Designing a minibinder against NADH-quinone oxidoreductase subunit C

The target, from NADH-quinone oxidoreductase subunit C of Chloroflexota: MLATDDAVVHAERLPEVARYLRDTLGYTYLSNITAVDYIADGVIELVYHFYSLQGGPPLVVKTRVPRDNPSVPSLTPEWPGADLQEREAYDLYGVIFPGHPDLRRVYMWEEFEGFPMRKDFPKQGDKYLASEDEE

The starting binder: MTAKEVDQRYKRLRRKYKRRAKKGLSDNSEAGLAFADAELAYLAWKKNADDPKLHKFLQKELEKALDRLEAALQ

Predicted starting complex, target first:
């Protein structure tokens, strides 16, 4: 028996889901946004942890987006704490967050080519040099 | 409603919704939106069974979401 305590939602509904959690169920704190590369399924999965102000376990919300065009509406305009974590997912996995006020890399330098946490990213440094060969 | 009755009600309405969704009912329909809310409320309610005040509050919210879902599935 597979036990799952997590909600899976369409990416385009994520802002309204987050608002329902915040405004109706009292889950006002967004603590984590993480990404997982499911290369075999052709998707990247975003995982959000929401907490109630009264404490207790988080409510985990997941969304899956196409790996070749991963886009999830930004929560940063209403949850400023999402800022850096959305930027991390962009930097390391290439997920775009429409509505983010300043989506830019965090760990990799701007000319770095590719997304190092993707499963098919080369383990040697070949990818990081490609953009510098001619530019 | 007792916690057992609420749990059984959620599971019954989930089965009804899923049968309709398999036959073409859209996720963006009134029922689809109501089911999304009910699912979130159910998960929150289940995760907080050990906090009596929060569990009671979340059960009331779950019952409201189930009322919406049931009405939308008529």
């Amino acid at each position: 028996m597979l036990a799952t305590d997590d909600a899976v939602v369409h990416a385009e509904r994520l802002p309204e889901v987050a608002r329902y959690l915040r405004d109706t169920l009292g889950y006002t704190y967004l603590s984590n946004i993480t990404a997982v590369d499911y290369i075999a399924d052709g998707v990247i999965e975003l995982v959000y942890h929401f907490y109630s102000l009264q404490g207790g376990p988080p409510l985990v919300v997941k969304t899956r987006v196409p790996r070749d065009n991963p886009s999830v509406p930004s929560l940063t305009p209403e949850w400023p704490g999402a800022d850096l974590q959305e930027r991390e997912a962009y930097d390391l996995y290439g997920v775009i967050f429409p509505g983010h006020p300043d989506l830019r890399r965090v760990y990799m330098w701007e000319e770095f080519e590719g997304f190092p946490m993707r499963k098919d990213f080369p383990k040697q440094g070949d990818k990081y040099l490609a953009s510098e060969d001619e530019e | 409603m007792t916690a057992k009755e609420v749990d059984q009600r959620y599971k019954r309405l989930r089965r009804k919704y899923k049968r309709r969704a398999k036959k073409g009912l859209s996720d963006n329909s009134e029922a689809g939106l109501a089911f999304a809310d009910a699912e979130l409320a159910y998960l929150a309610w289940k995760k907080n069974a050990d906090d009596p005040k929060l569990h009671k509050f979340l059960q009331k919210e779950l019952e409201k979401a189930l009322d919406r879902l049931e009405a939308a599935l008529q």

All structures here come from a model, and every effect on binding is computed from them rather than measured.

After the replacements L33F and L43Y, the binder is predicted to hold the target far more loosely than the parent sequence does (the parent is the best design so far, here the starting binder). Both sites lie in the binder's second helix. F33 rests against target R13 as the leucine did, while Y43 keeps target D5 and A7 but loses D6. An aromatic ring may be too bulky at either site. Neither replacement is kept.

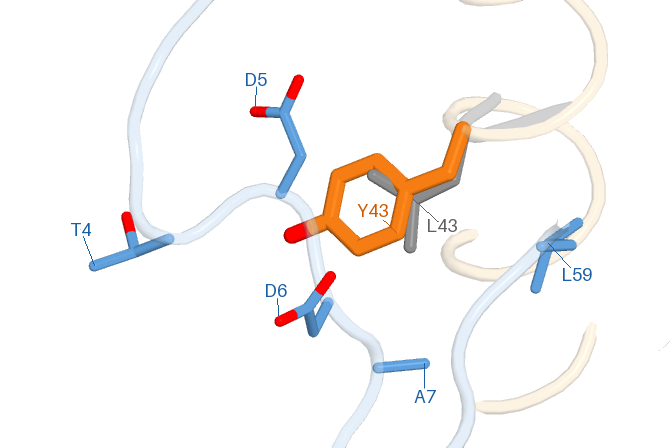
L43Y beside target D5, D6 and A7, with the old side chain in gray, the new one in orange and target residues in blue. Each close-up shows one of several predicted models, with close polar atoms joined by dashes; the description keeps to bonds found in a majority of the models.

Where K23Q is made, the binder's predicted affinity is roughly preserved. Neither lysine nor glutamine keeps up any contact with the target from this spot in the first helix, so the charge probably matters little. The parent sequence stays as it is.

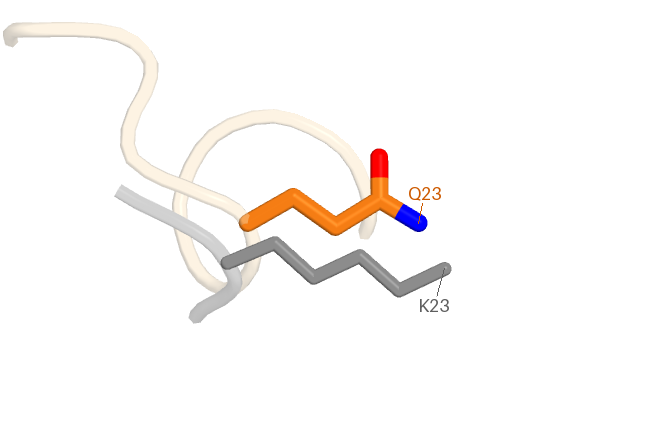
K23Q, with no target residue near enough to draw.

The complex formed by the target and the binder bearing L33F and L43A is likely far looser than with the parent sequence. The binder cannot be placed reliably, so its new contacts are unknown. Alanine may be too short to cover target D5, D6 and A7 as L43 does, but F33, in place of the leucine against target R13, could also be responsible.

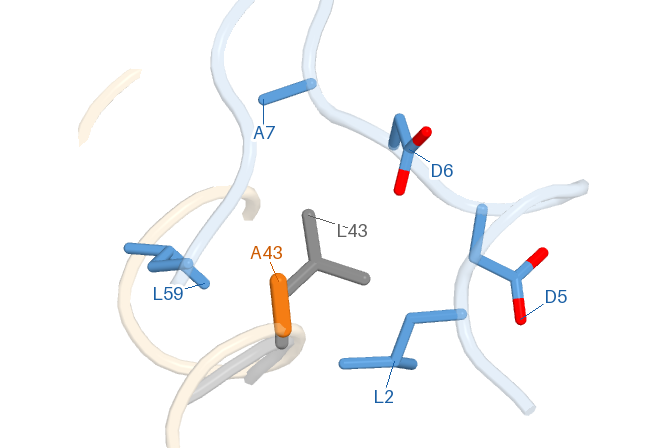
L43A near target D5, D6, A7 and L59.

After K47A, the binder is expected to grip the target much more loosely than the parent sequence does. Binder K47, in the second helix, lies against target D5, whereas the alanine design finds no settled position. Losing a long, positively charged side chain beside an aspartate is a plausible cause.

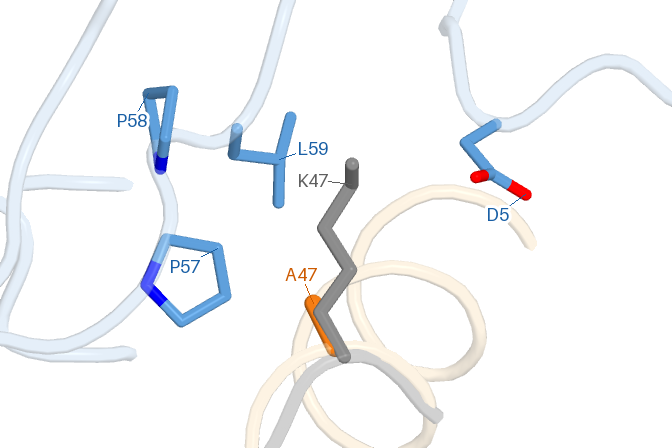
K47A laid onto the parent's pose, with target D5, P57, P58 and L59.

Where A41Q is made, predicted affinity drops sharply. Binder A41 presses its methyl group from the second helix onto target L25. The new arrangement is uncertain, but a longer, polar side chain probably fits poorly in this close hydrophobic contact.

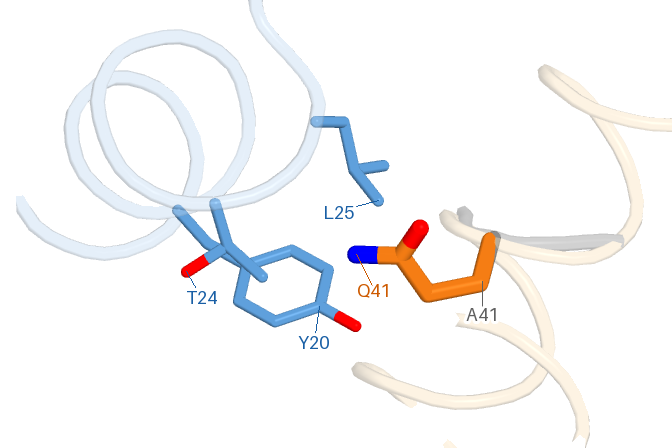
A41Q laid onto the parent's pose, with target Y20, T24 and L25.

The complex with the binder bearing A36S and E61Q is likely tighter than with the parent sequence. In the second helix, A36 only grazes target R13, and S36 grazes both R13 and V17. In the third helix, Q61 lies on target T24 and L25 as the glutamate did. A neutral amide may suit those uncharged neighbors better than a carboxylate, though neither replacement is tested alone. Both are carried forward into the new parent sequence.

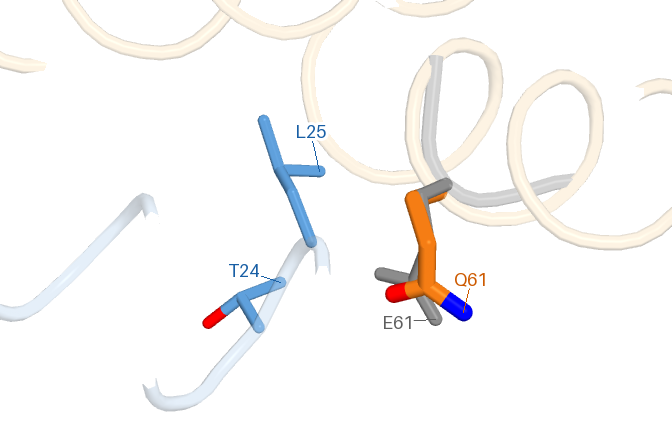
E61Q beside target T24 and L25.

After K47H, the binder is predicted to hold on far more loosely than this new parent does. In the parent, K47 brushes target P57, P58 and L59. Histidine settles on P57 alone, and elsewhere binder F57 loses its contact with target L25. The shorter, mostly neutral ring apparently cannot stand in for lysine.

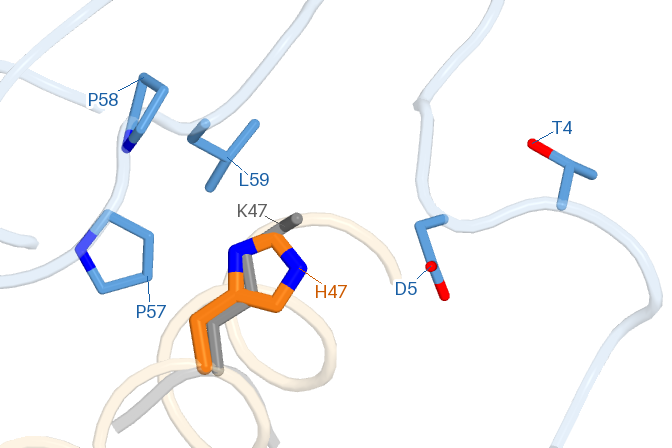
K47H near target D5, P57, P58 and L59.

Where L43V is made, computed affinity slips. Leucine sits against target D5 and A7, while valine only skims T4 and D5. Binder K47 gains a hydrogen bond to the backbone of target D5, seemingly too little compensation. This design isolates position 43 and suggests that leucine's extra reach is useful.

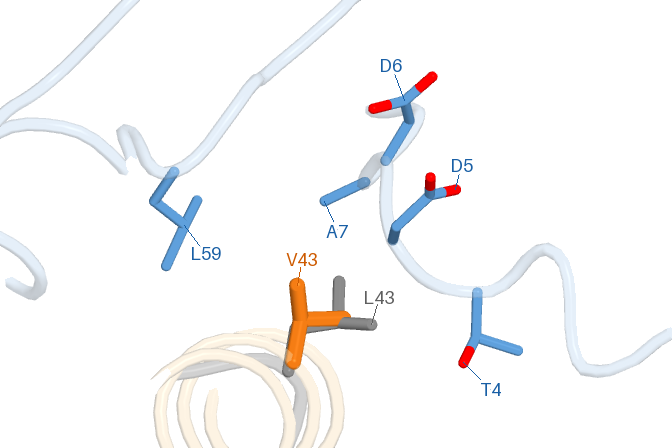
L43V near target T4, D5 and A7.

The complex with the binder bearing Q61G is likely much looser than with the parent sequence. No dependable binding arrangement emerges. Glycine removes the side chain that covers target T24 and L25, and its flexibility may also weaken the third helix.

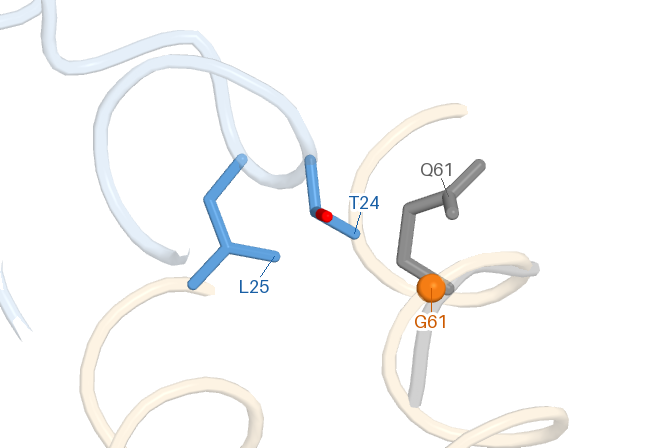
Q61G beside target T24 and L25.

After K47L, the modelled hold on the target is far looser than that of the parent sequence. Lysine's light contacts with target P57, P58 and L59 give way to an ill-defined complex. Alanine, histidine and leucine all fare badly here, which points to a need for lysine's length, its charge or both.

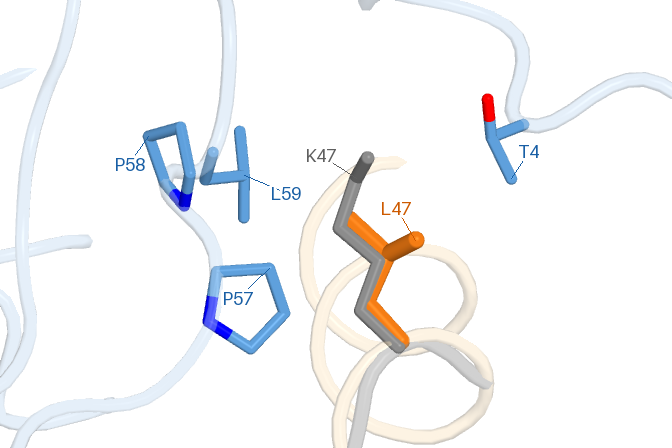
K47L laid onto the parent's pose, with target P57, P58 and L59.

Where L40F is made, expected affinity falls steeply. Binder L40, midway along the second helix, nestles among target V17, Y20 and L21, and the phenylalanine design has no clear placement. Both side chains are hydrophobic, so the trouble is probably the size and rigid shape of the ring.

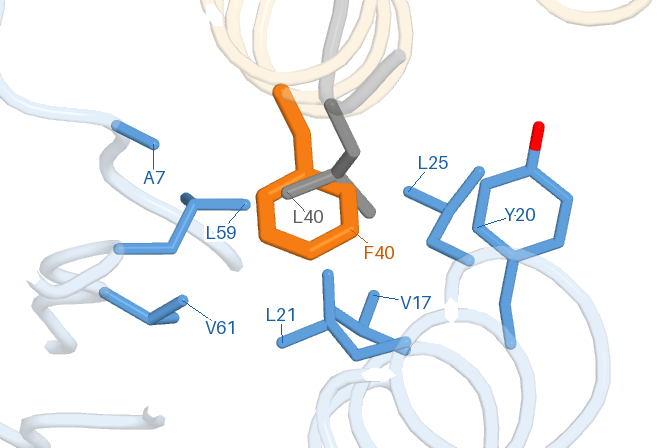
L40F among target A7, V17, Y20, L21 and V61.

The complex with the binder bearing G32R is likely far looser than with the parent sequence. G32, early in the second helix, lightly meets target R13, while arginine makes no lasting contact. Binder D27, in the preceding loop, loses its hydrogen bond and packing with target H10, although binder L43 gains target L59. A bulky positive side chain near target R13 may push this end of the binder away.

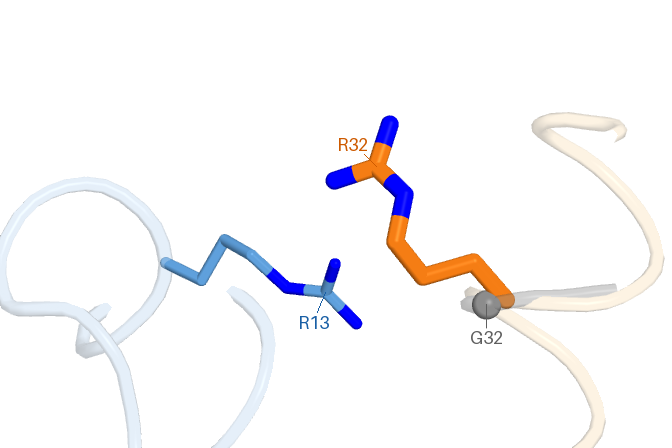
G32R near target R13.

After L33K and F57L, the binder is predicted to cling much more weakly than the parent sequence does. K33 only brushes target R13, against which leucine lay firmly, and L57 in the third helix lacks phenylalanine's contact with target L25. Charge repulsion at the first site and lost hydrophobic contact at the second may both contribute.

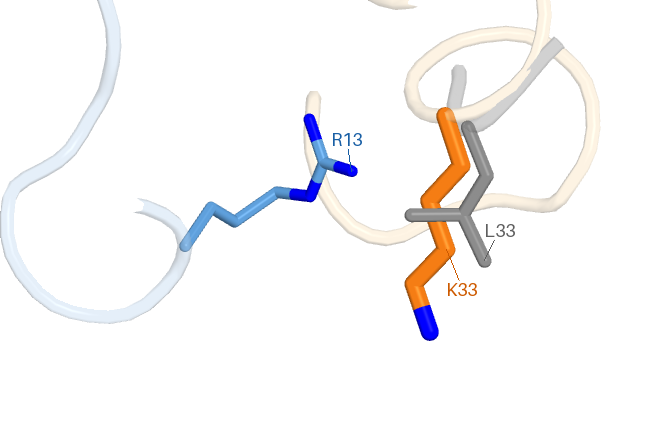
L33K beside target R13.

Where S36A and A44N are made, computed affinity plunges, and the binder's position becomes uncertain. S36A restores the starting residue near target R13. A44N puts a larger, polar group where the second helix meets target Y27. Crowding there is a reasonable suspicion, but the two effects cannot be separated.

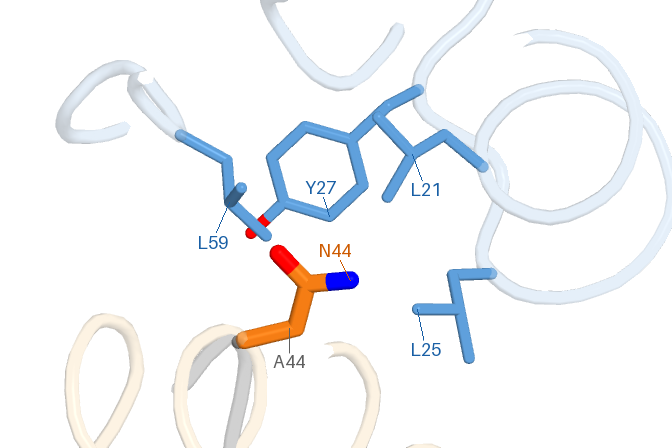
A44N laid onto the parent's pose, with target L21, L25, Y27 and L59.

The complex with the binder bearing L43G and L54A is likely far looser than with the parent sequence. Its geometry is unresolved. Glycine strips away the side chain lying on target D5 and A7, and alanine shortens a third-helix leucine that meets target Q54 in the starting design. Lost packing or a less stable second helix could explain the result.

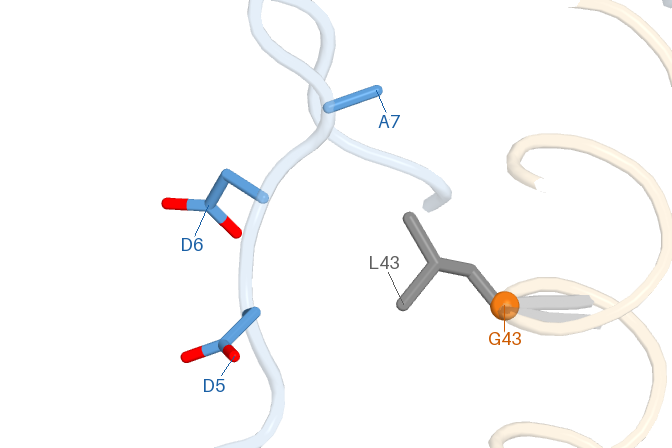
L43G laid onto the parent's pose, with target D5, D6 and A7.

After Q61R, the binder is expected to hold the target far more loosely than the parent sequence does. Glutamine rests on target T24 and L25, but arginine yields no trustworthy arrangement. Taken with glutamate and glycine, this suggests that the site prefers a neutral side chain of moderate length.

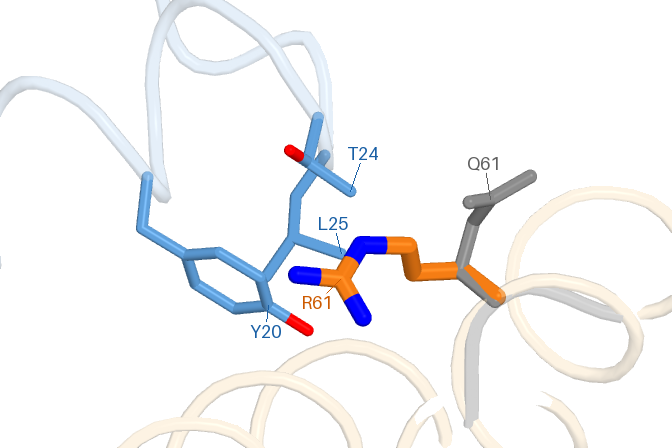
Q61R laid onto the parent's pose, with target Y20, T24 and L25.

Where D37A and L58F are made, predicted affinity is about unchanged. In the second helix, A37 still touches target Y20 but lacks the backbone hydrogen bond seen with aspartate. In the third, F58 keeps target L25 and adds Y27. Elsewhere, binder L33 gains target E16, and binder E39 and L40 gain target A7, while L40 loses target V17 and Y20 and binder A41 loses target L25. Gains and losses may cancel, and the pair is not kept.

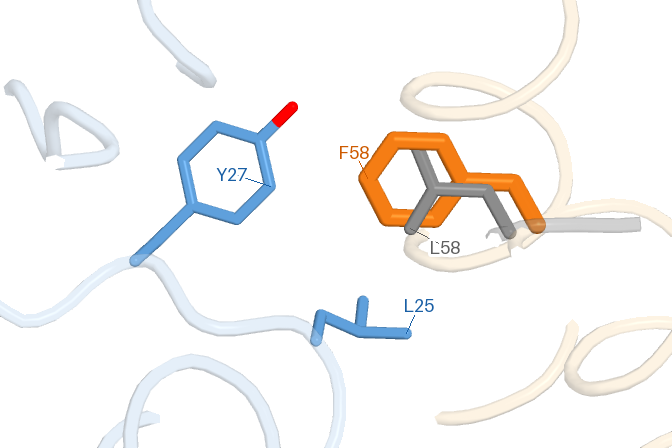
L58F beside target L25 and Y27.

The complex with the binder bearing D37F is likely tighter than with the parent sequence. Phenylalanine gives up the backbone hydrogen bond to target Y20 but lies across both V17 and Y20, which binder L40 releases. An aromatic ring plausibly suits this hydrophobic face of the target helix better than a charge does. Binder N28 also gains contact with target H10 and a backbone hydrogen bond to target R13, and binder E30 forms a salt bridge with that arginine, while binder D27 loses its hydrogen bond to target H10. The replacement is kept.

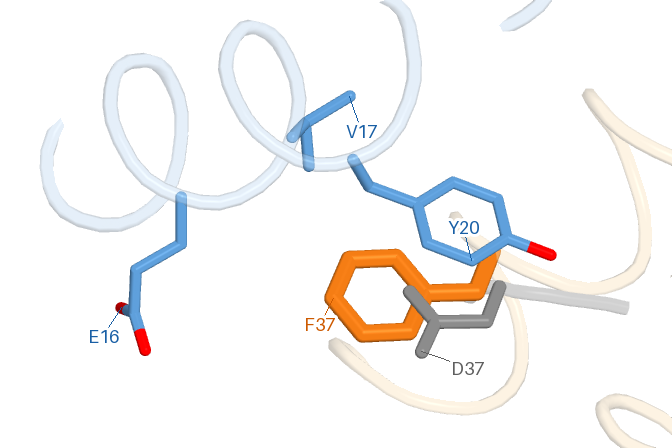
D37F beside target E16, V17 and Y20.

The best design overall carries A36S, D37F and E61Q, and is predicted to bind far better than the starting binder: MTAKEVDQRYKRLRRKYKRRAKKGLSDNSEAGLAFSFAELAYLAWKKNADDPKLHKFLQKQLEKALDRLEAALQ

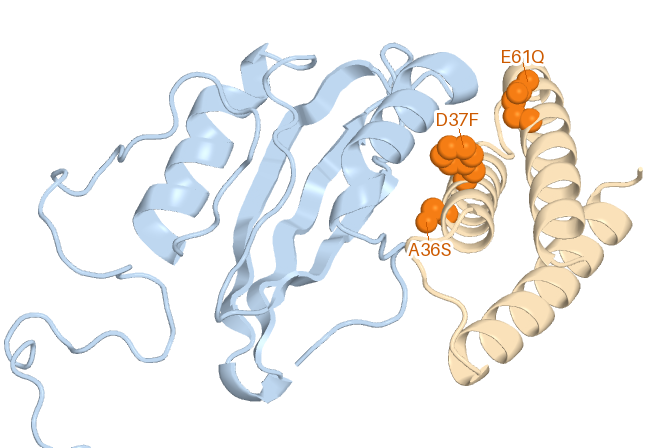
The final complex, with the target in pale blue, the binder in pale orange and the side chains changed by A36S, D37F and E61Q as orange spheres.

For this target, the predictions favor a binder whose second helix presents a closely fitted hydrophobic face. That means an aromatic ring at 37 over target V17 and Y20, leucine at 40 against target A7, L21 and V61, and small residues at 41 and probably 44, facing target L25 and Y27. Lysine is preferred at 47, where it finally lies along target P57 and L59 and hydrogen bonds to the backbone of P58. Leucine is preferred at 43, although the final contacts do not explain why.

Around this core, the favored design meets target H10 and R13 with binder D27, N28, E30 and L33, and hydrogen bonds to target Y27 through N48. Its third helix covers target L25 with L58, and T24 and L25 with a neutral Q61. The predictions argue against extra bulk at binder positions 40 and 41, shortening 43, replacing K47, glycine or arginine at 61, and probably any added positive charge facing target R13.